User: An isoleucine sits on a beta strand, close to a lysine and an arginine, at the site on my target, a type II toxin-antitoxin HicA family toxin from Acidobacteriota.

The target sequence is: MSLTEKQKRLLRTIVAEPAMADAKFGELQRLLTALGAKSIRGESGQMAFALPDGVLLALSWPNSQDAVRGYQLASLSQALRRAGLAEK

The starting 90-residue minibinder is: SREEREFARLFREAVEKARSLEQLINLFEVLMEFAAGGDKAAARVFVELLSKVSGEDLEEIRDRIRRISRDGRGSIFARYINRYAARRRQ

The predicted pose of the binder on its target:
Amino acid sequence: MSLTEKQKRLLRTIVAEPAMADAKFGELQRLLTALGAKSIRGESGQMAFALPDGVLLALSWPNSQDAVRGYQLASLSQALRRAGLAEK
Amino acid sequence: SREEREFARLFREAVEKARSLEQLINLFEVLMEFAAGGDKAAARVFVELLSKVSGEDLEEIRDRIRRISRDGRGSIFARYINRYAARRRQ
Repeated sequence: MSLTEKQKRLLRTIVAEPAMADAKFGELQRLLTALGAKSIRGESGQMAFALPDGVLLALSWPNSQDAVRGYQLASLSQALRRAGLAEK
Repeated sequence: SREEREFARLFREAVEKARSLEQLINLFEVLMEFAAGGDKAAARVFVELLSKVSGEDLEEIRDRIRRISRDGRGSIFARYINRYAARRRQ
């Protein structure tokens, strides 16, 4: 898998300083897909992501143009760490 | 629907693979977020998977879910778990 330079910067920011990350849901989905996450959309516009090592993450997904909220980014930062994806 | 079946399969596999209470809590937290958003498939899977968890684990999951939400959603699901656990003990 390969990440664009923009995706690498976003990943590093989420891991190191999730409160400072700025991403839309569409951008986040593309990043997680590039990292190998399996995704599925729920009926109400939410997404579940299956990461390595049994790690699951749910995100509110009302609109791909909406900004991801801070607590979601903090949860993502911890999920990436648990799944072994934080060092890349 | 096809999406609904794939959704259920993912969560059933996660329960079967869970090796810690923390993994189970993570799973139920995710299901609660979906169900609170109105996802009927997630609500059904939430209920289905309660039957696969020990009574002691149910109490800890209930307590954690109650603490997650400040808008009262966690309390609604925690009360449901509590009623389910009480019924099952009889």

How should I read the comparisons?

Reply: Structures and binding effects alike are model predictions, so experiments might disagree. Each variant is built on, and compared with, the best design so far, the incumbent.

User: What does E3Q+L10F do, in the binder's first helix?

Reply: The start has no reliable docking, so Glu3 and Leu10 have no known partners. The variant is predicted to bind far better and becomes the incumbent. Phe10 lies across target Lys38, Ser39, Ile40, Ala48 and Ala50, while Gln3 grazes target Arg41. A broad ring plausibly suits this patch of sheet, though the edits are not separated here.

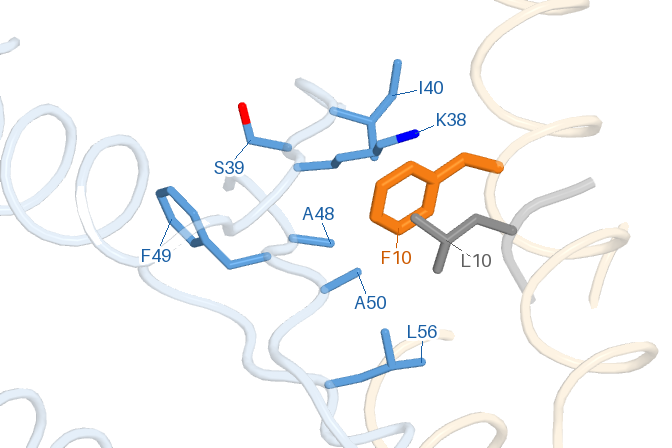
L10F near target Lys38, Ile40 and Ala50, with the old side chain gray, the new one orange and target residues blue. Each close-up shows one of several predicted models, with close polar atoms joined by dashes; the text follows the consensus of the predictions, so the two can differ.

User: And V30L+F34Y+Q90N?

Reply: In helix 2, Val30 rests on target Leu56, Leu57 and Ala58, and Phe34 covers target Gly42, Gln46, Met47, Ala48 and Ala58. Gln90 has no lasting partner. Predicted affinity is much lower, and the model cannot place the binder reliably. Extra bulk or a buried hydroxyl may be responsible.

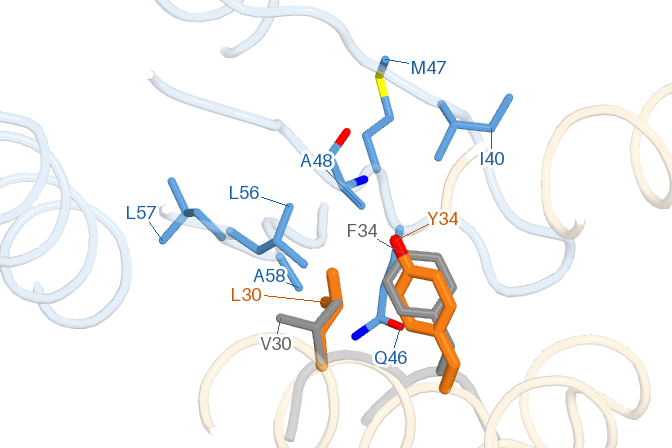
F34Y and V30L near target Gln46, Ala48, Leu56 and Ala58.

User: What about F34N alone?

Reply: This removes the ring covering the target around Ala48 and Ala58. It is predicted to impair binding severely, leaving no dependable pose. A short polar amide probably cannot replace that nonpolar cover.

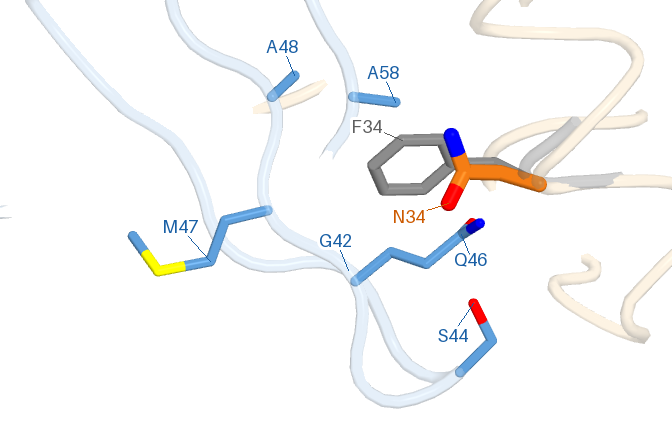
F34N near target Gln46, Met47, Ala48 and Ala58.

User: How does Q3M+F7L+V30I fare?

Reply: Gln3 skims target Arg41, Phe7 lies against target Ile40 and Gly42, and Val30 meets the target's Leu56 strand. The variant underperforms in silico. Ile30 keeps the same partners and Met3 stays peripheral, but Leu7 no longer reaches Gly42, and binder Asn26 slips off target Leu56. Either loss could matter.

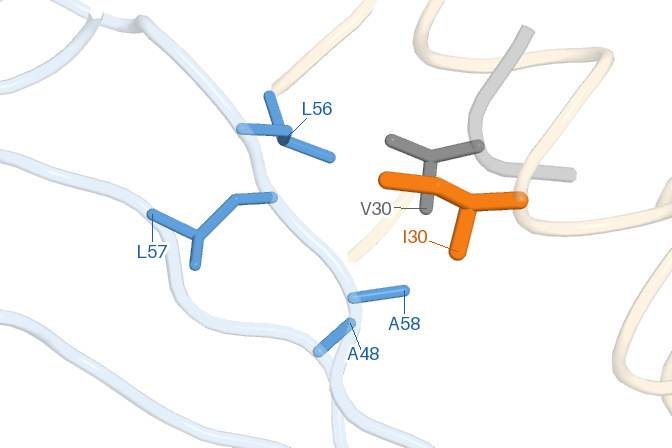
V30I near target Leu56, Leu57 and Ala58.

User: What happens with A14E+E33Q+F34L?

Reply: Ala14 just reaches target Leu56, Glu33 brushes target Gln46 and Ala58, and Phe34 spans the neighbouring sheet. This variant outperforms in silico, and all three edits carry forward. Glu14 forms a salt bridge with target Lys38 and leans on target Ala50 and Leu56. Leu34 covers less but makes a backbone hydrogen bond to Gln46, while Gln33's contacts stay light. The charge pairing is a plausible contributor, although no edit is isolated.

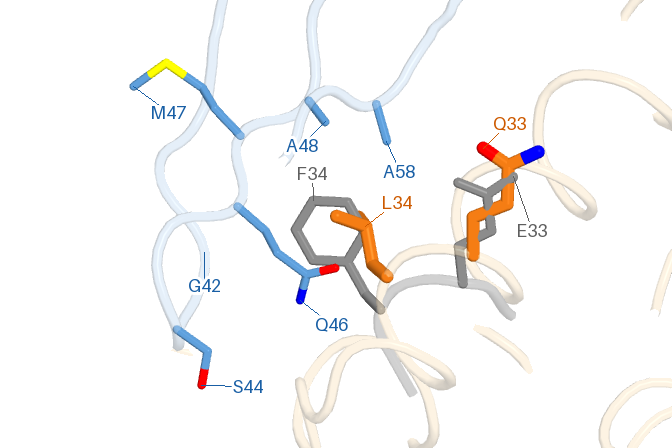
F34L and E33Q near target Gln46, Ala48 and Ala58.

User: Suppose the edits are E14Q+N26Y.

Reply: Glu14 pairs with target Lys38, and Asn26 touches target Leu56 and hydrogen-bonds to its backbone. The result is expected to be a much weaker binder. Gln14 retains the nonpolar contacts without the salt bridge, and Tyr26 leaves Leu56 to hydrogen-bond with target Arg82. That new bond apparently cannot repay the losses.

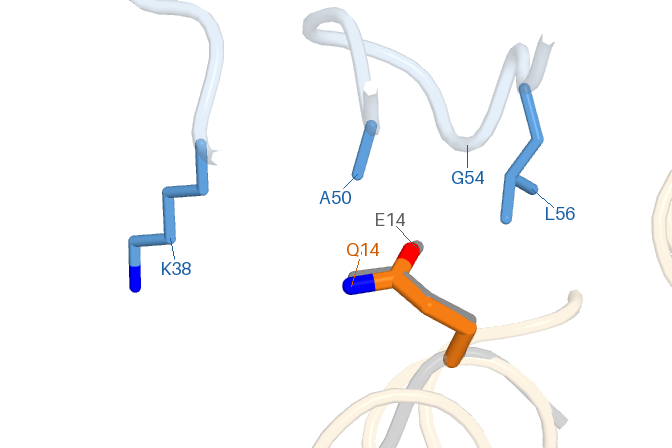
E14Q near target Lys38, Ala50 and Leu56.

User: Does G37N change anything?

Reply: Gly37, in helix 2, only grazes target Ser44 and Gln46. Predicted affinity is about the same, so the incumbent stays. Asn37 gains a hydrogen bond to Gln46, but at this edge it may merely replace bonds to water.

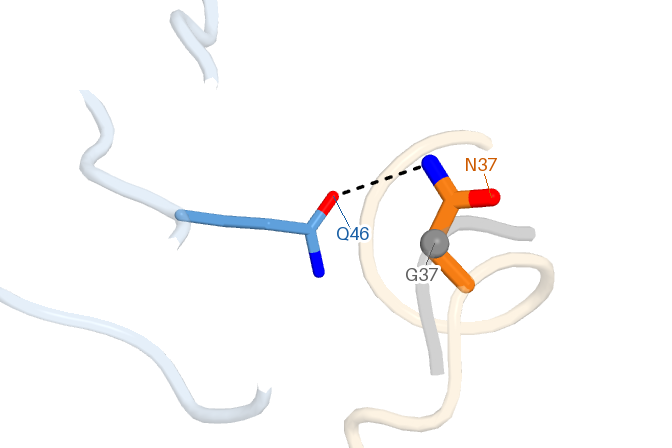
G37N beside target Gln46.

User: Where does F10K+E22K+L34N land?

Reply: Phe10 covers the patch around target Ile40, Leu34 sits against target Gln46 and Ala58, and Glu22 has no steady partner. The variant is predicted to bind far worse, with no trustworthy docking. Both nonpolar contacts turn polar, and Lys10 would bring positive charge near target Lys38.

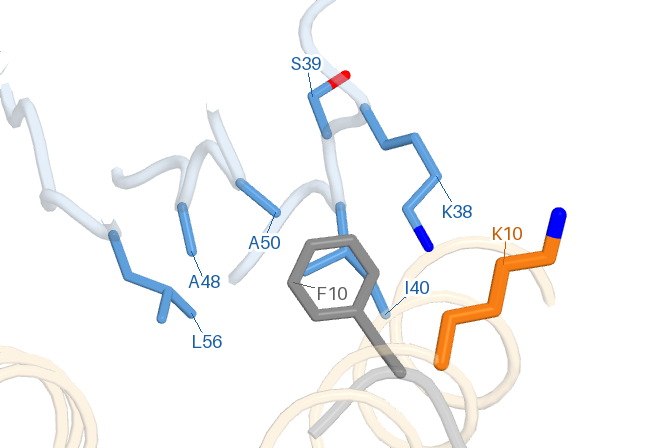
F10K near target Lys38, Ile40 and Ala50.

User: And E6I+F10V+E22W?

Reply: Glu6 brushes target Ile40, Phe10 spreads from target Lys38 to Ala50, and Glu22 is free. These edits are predicted to impair binding greatly. Val10 reaches only Ile40, Ile6 makes no lasting contact, and binder Glu13 and Glu14 lose their salt bridges to Lys38. Trp22 finds target Arg82, which seems poor compensation.

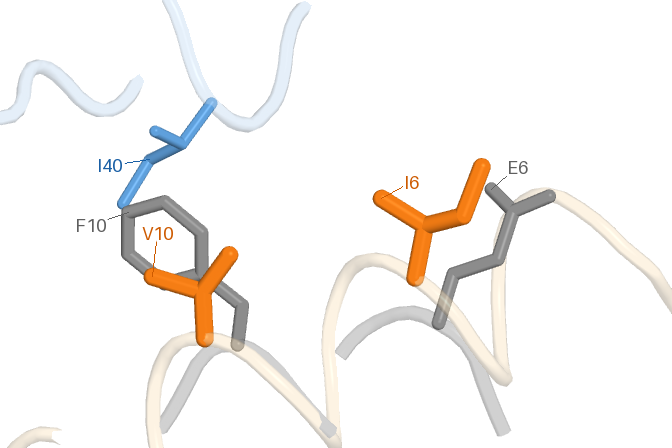
F10V and E6I near target Ile40.

User: What about F10Q+Q33M+K40N?

Reply: Phe10 lies on the sheet, Gln33 skims target Gln46 and Ala58, and binder Lys40, in helix 3, grazes target Glu43. The variant underperforms badly in silico and has no convincing pose. Losing the ring is a likely factor, but the other edits may share the blame.

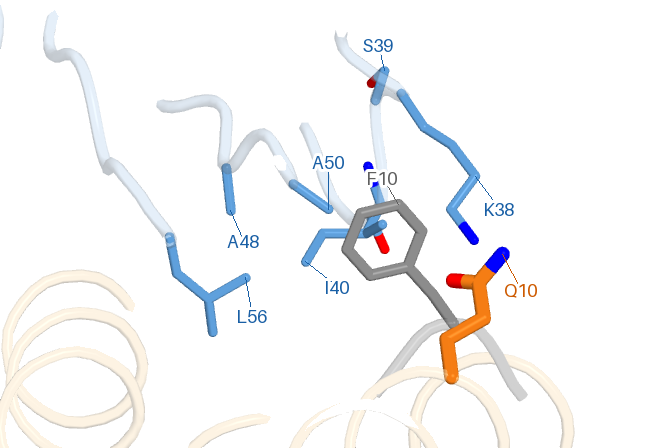
F10Q near target Lys38, Ile40 and Ala50.

User: How does Q3N+N26V compare?

Reply: In the incumbent, Gln3 hydrogen-bonds to the backbone of target Arg41, and Asn26 to that of target Leu56. Predicted affinity is far lower. Asn3 only brushes target Arg41 and Glu43, while Val26 touches Leu56 but has no polar group to bond with it. Binder Leu34 also loses its bond to target Gln46, suggesting that these backbone links help seat the helices.

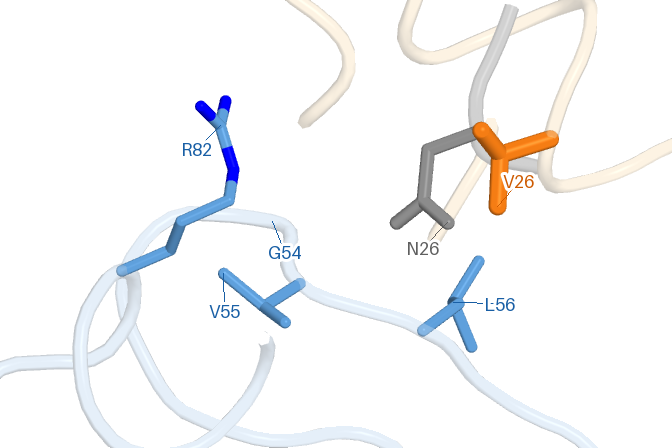
N26V near target Val55, Leu56 and Arg82.

User: What comes of F10Q+E14Y+G37A?

Reply: Phe10 and Glu14 both engage target Lys38 and Ala50, and Gly37 lies lightly by target Ser44 and Gln46. The variant is expected to be a weaker binder. Gln10 scarcely reaches target Ile40, Tyr14 keeps only target Leu56, and Ala37 meets Gln46. A new salt bridge from binder Glu22 to target Arg82 may soften the loss, though the contacts don't settle why this drop is milder than with the other F10Q variant.

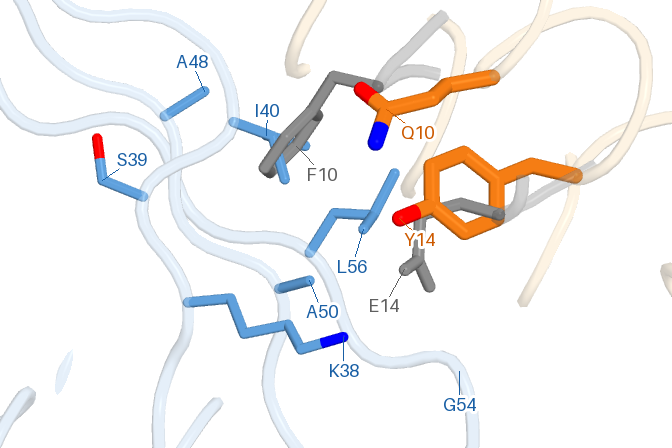
F10Q and E14Y near target Lys38, Ile40, Ala50 and Leu56.

User: And Q23T+N26L+D39Y?

Reply: Gln23, Asn26 and the binder's loop residue Asp39 hydrogen-bond to the backbones of target Asp53, Leu56 and Glu43, respectively. The variant is predicted to bind much worse, and its placement becomes uncertain. Disturbing these bonds together probably outweighs any relief of the repulsion between Asp39 and Glu43.

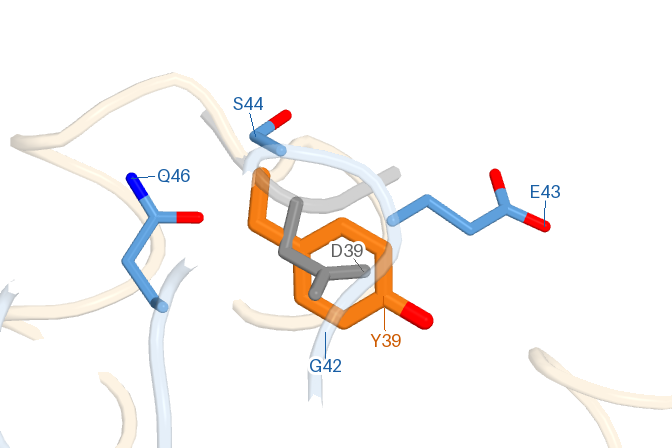
D39Y near target Gly42, Glu43 and Ser44.

User: What does F10L do by itself?

Reply: It replaces the ring lying over target Lys38, Ser39, Ile40 and Ala50 with the original residue. Predicted affinity is lower. Leu10 touches only Ile40, and binder Phe7 loses hold of target Ile40 and Gly42. Because this edit stands alone, it suggests that the ring's breadth matters beyond simple hydrophobicity.

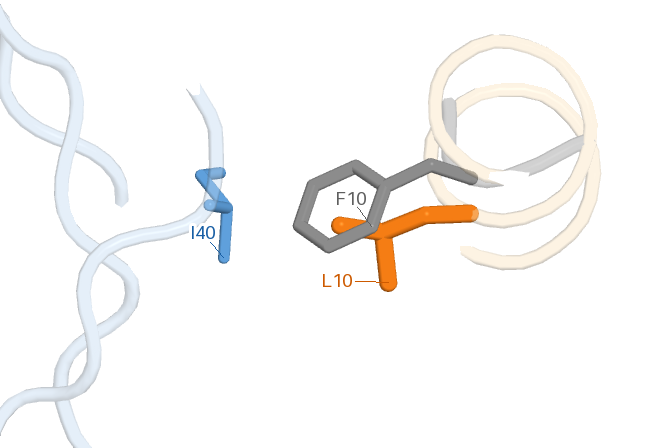
F10L beside target Ile40.

User: And L34M by itself?

Reply: Leu34 rests against target Gln46 and Ala58, with a backbone hydrogen bond to Gln46. The edit is predicted to improve binding and joins the incumbent. Met34 keeps those contacts and extends to target Ala48, which binder Phe11 now touches too. A longer, flexible nonpolar chain seems to fill the space over these small alanines more fully.

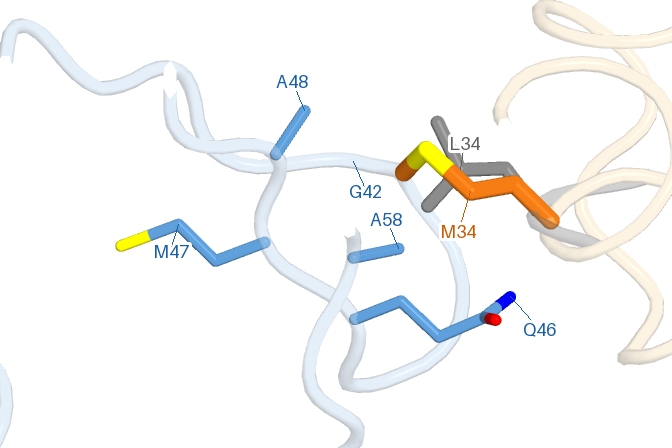
L34M near target Gln46, Ala48 and Ala58.

User: How about Q3M+F7Y?

Reply: Gln3 now only skims target Arg41, and Phe7 sits on target Ile40 and Gly42. The variant underperforms in silico. Tyr7 keeps both partners and adds a hydrogen bond to the backbone of target Glu43, a residue Met3 also touches. The contacts don't explain the decline.

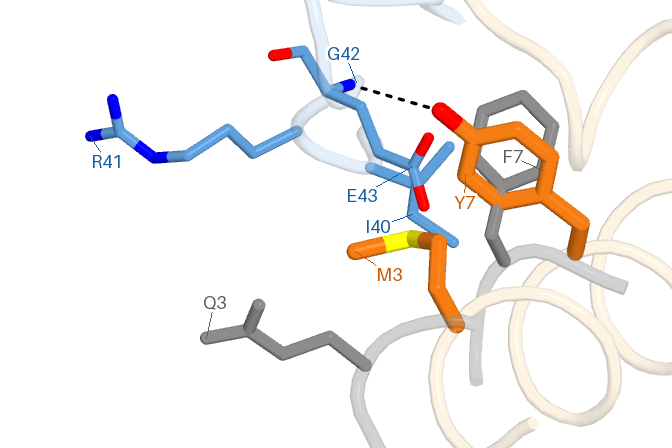
F7Y and Q3M near target Ile40, Arg41, Gly42 and Glu43.

User: What is the effect of F10D+M34V?

Reply: Phe10 covers the target's Ile40 patch, and Met34 spans target Gln46, Ala48 and Ala58. Expect a far weaker binder, by the prediction. Asp10 touches target Lys38 and Ile40 without forming a salt bridge, and Val34 reaches only Gln46. Both side chains are probably too short to cover the sheet.

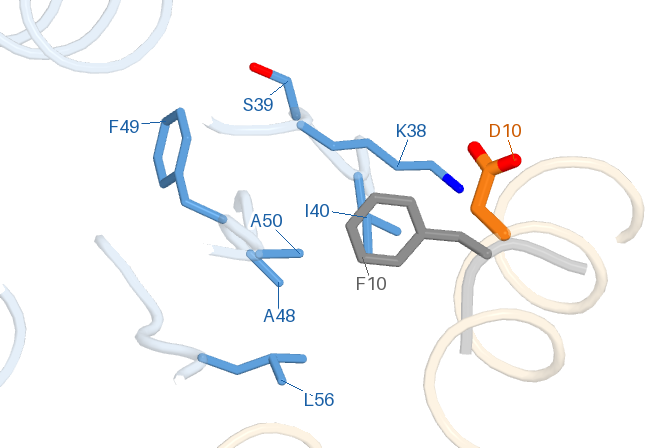
F10D near target Lys38, Ile40 and Ala50.

User: Does N82D matter?

Reply: Binder Asn82, in helix 5, has no lasting contact with the target. The variant performs about equally in silico and is not kept. Asp82 makes no steady contact either, which probably explains the indifference.

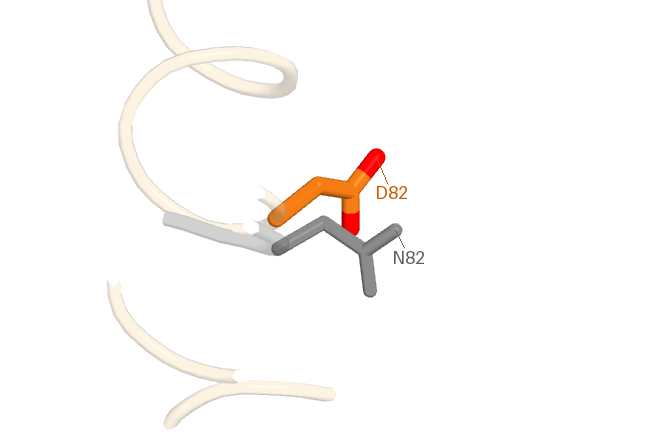
N82D, with no target residue close enough to be drawn.

User: And E13Y?

Reply: Glu13, in helix 1, only grazes target Lys38 in this incumbent. Predicted affinity is essentially unchanged, and the edit is not adopted. Tyr13 touches Lys38 just as lightly, so charge here seems dispensable while binder Glu14 supplies the salt bridge.

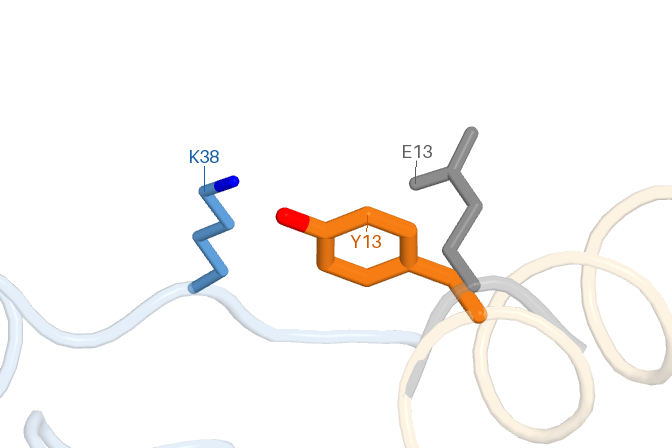
E13Y beside target Lys38.

User: Which design is best overall, and what does this target want?

Reply: The best is the start with E3Q+L10F+A14E+E33Q+F34M. It has a confidently modelled interface and is predicted to bind far better than the start.

Its sequence is: SRQEREFARFFREEVEKARSLEQLINLFEVLMQMAAGGDKAAARVFVELLSKVSGEDLEEIRDRIRRISRDGRGSIFARYINRYAARRRQ

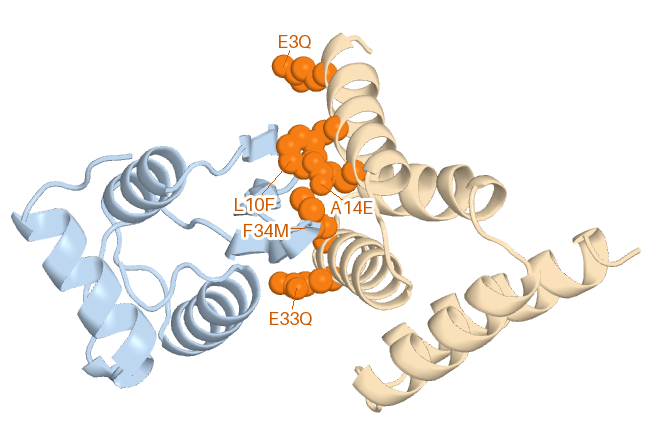
The whole final complex, with the target pale blue, the binder pale orange and side chains that differ from the start as orange spheres.

The predictions favor nonpolar cover of the target's sheet by the binder's first two helices. Binder position 10 does best with phenylalanine over target Ile40 and Ala50, and position 34 with methionine over target Ala48 and Ala58. These two positions have support from single edits. Binder Phe7, Phe11, Leu27 and Val30 complete the cover, from target Ile40 across to Leu56.

Around that core, the predictions favor glutamate at binder position 14 to pair with target Lys38, and polar side chains at positions 23, 26 and 39 that bond to the target's backbone. That evidence comes from combined edits and is less certain.

They disfavor smaller or polar residues at binder position 10, short ones at 34, and giving up the salt bridge or backbone bonds for contacts with target Arg82. The single edits at binder positions 13, 37 and 82 offer no predicted gain.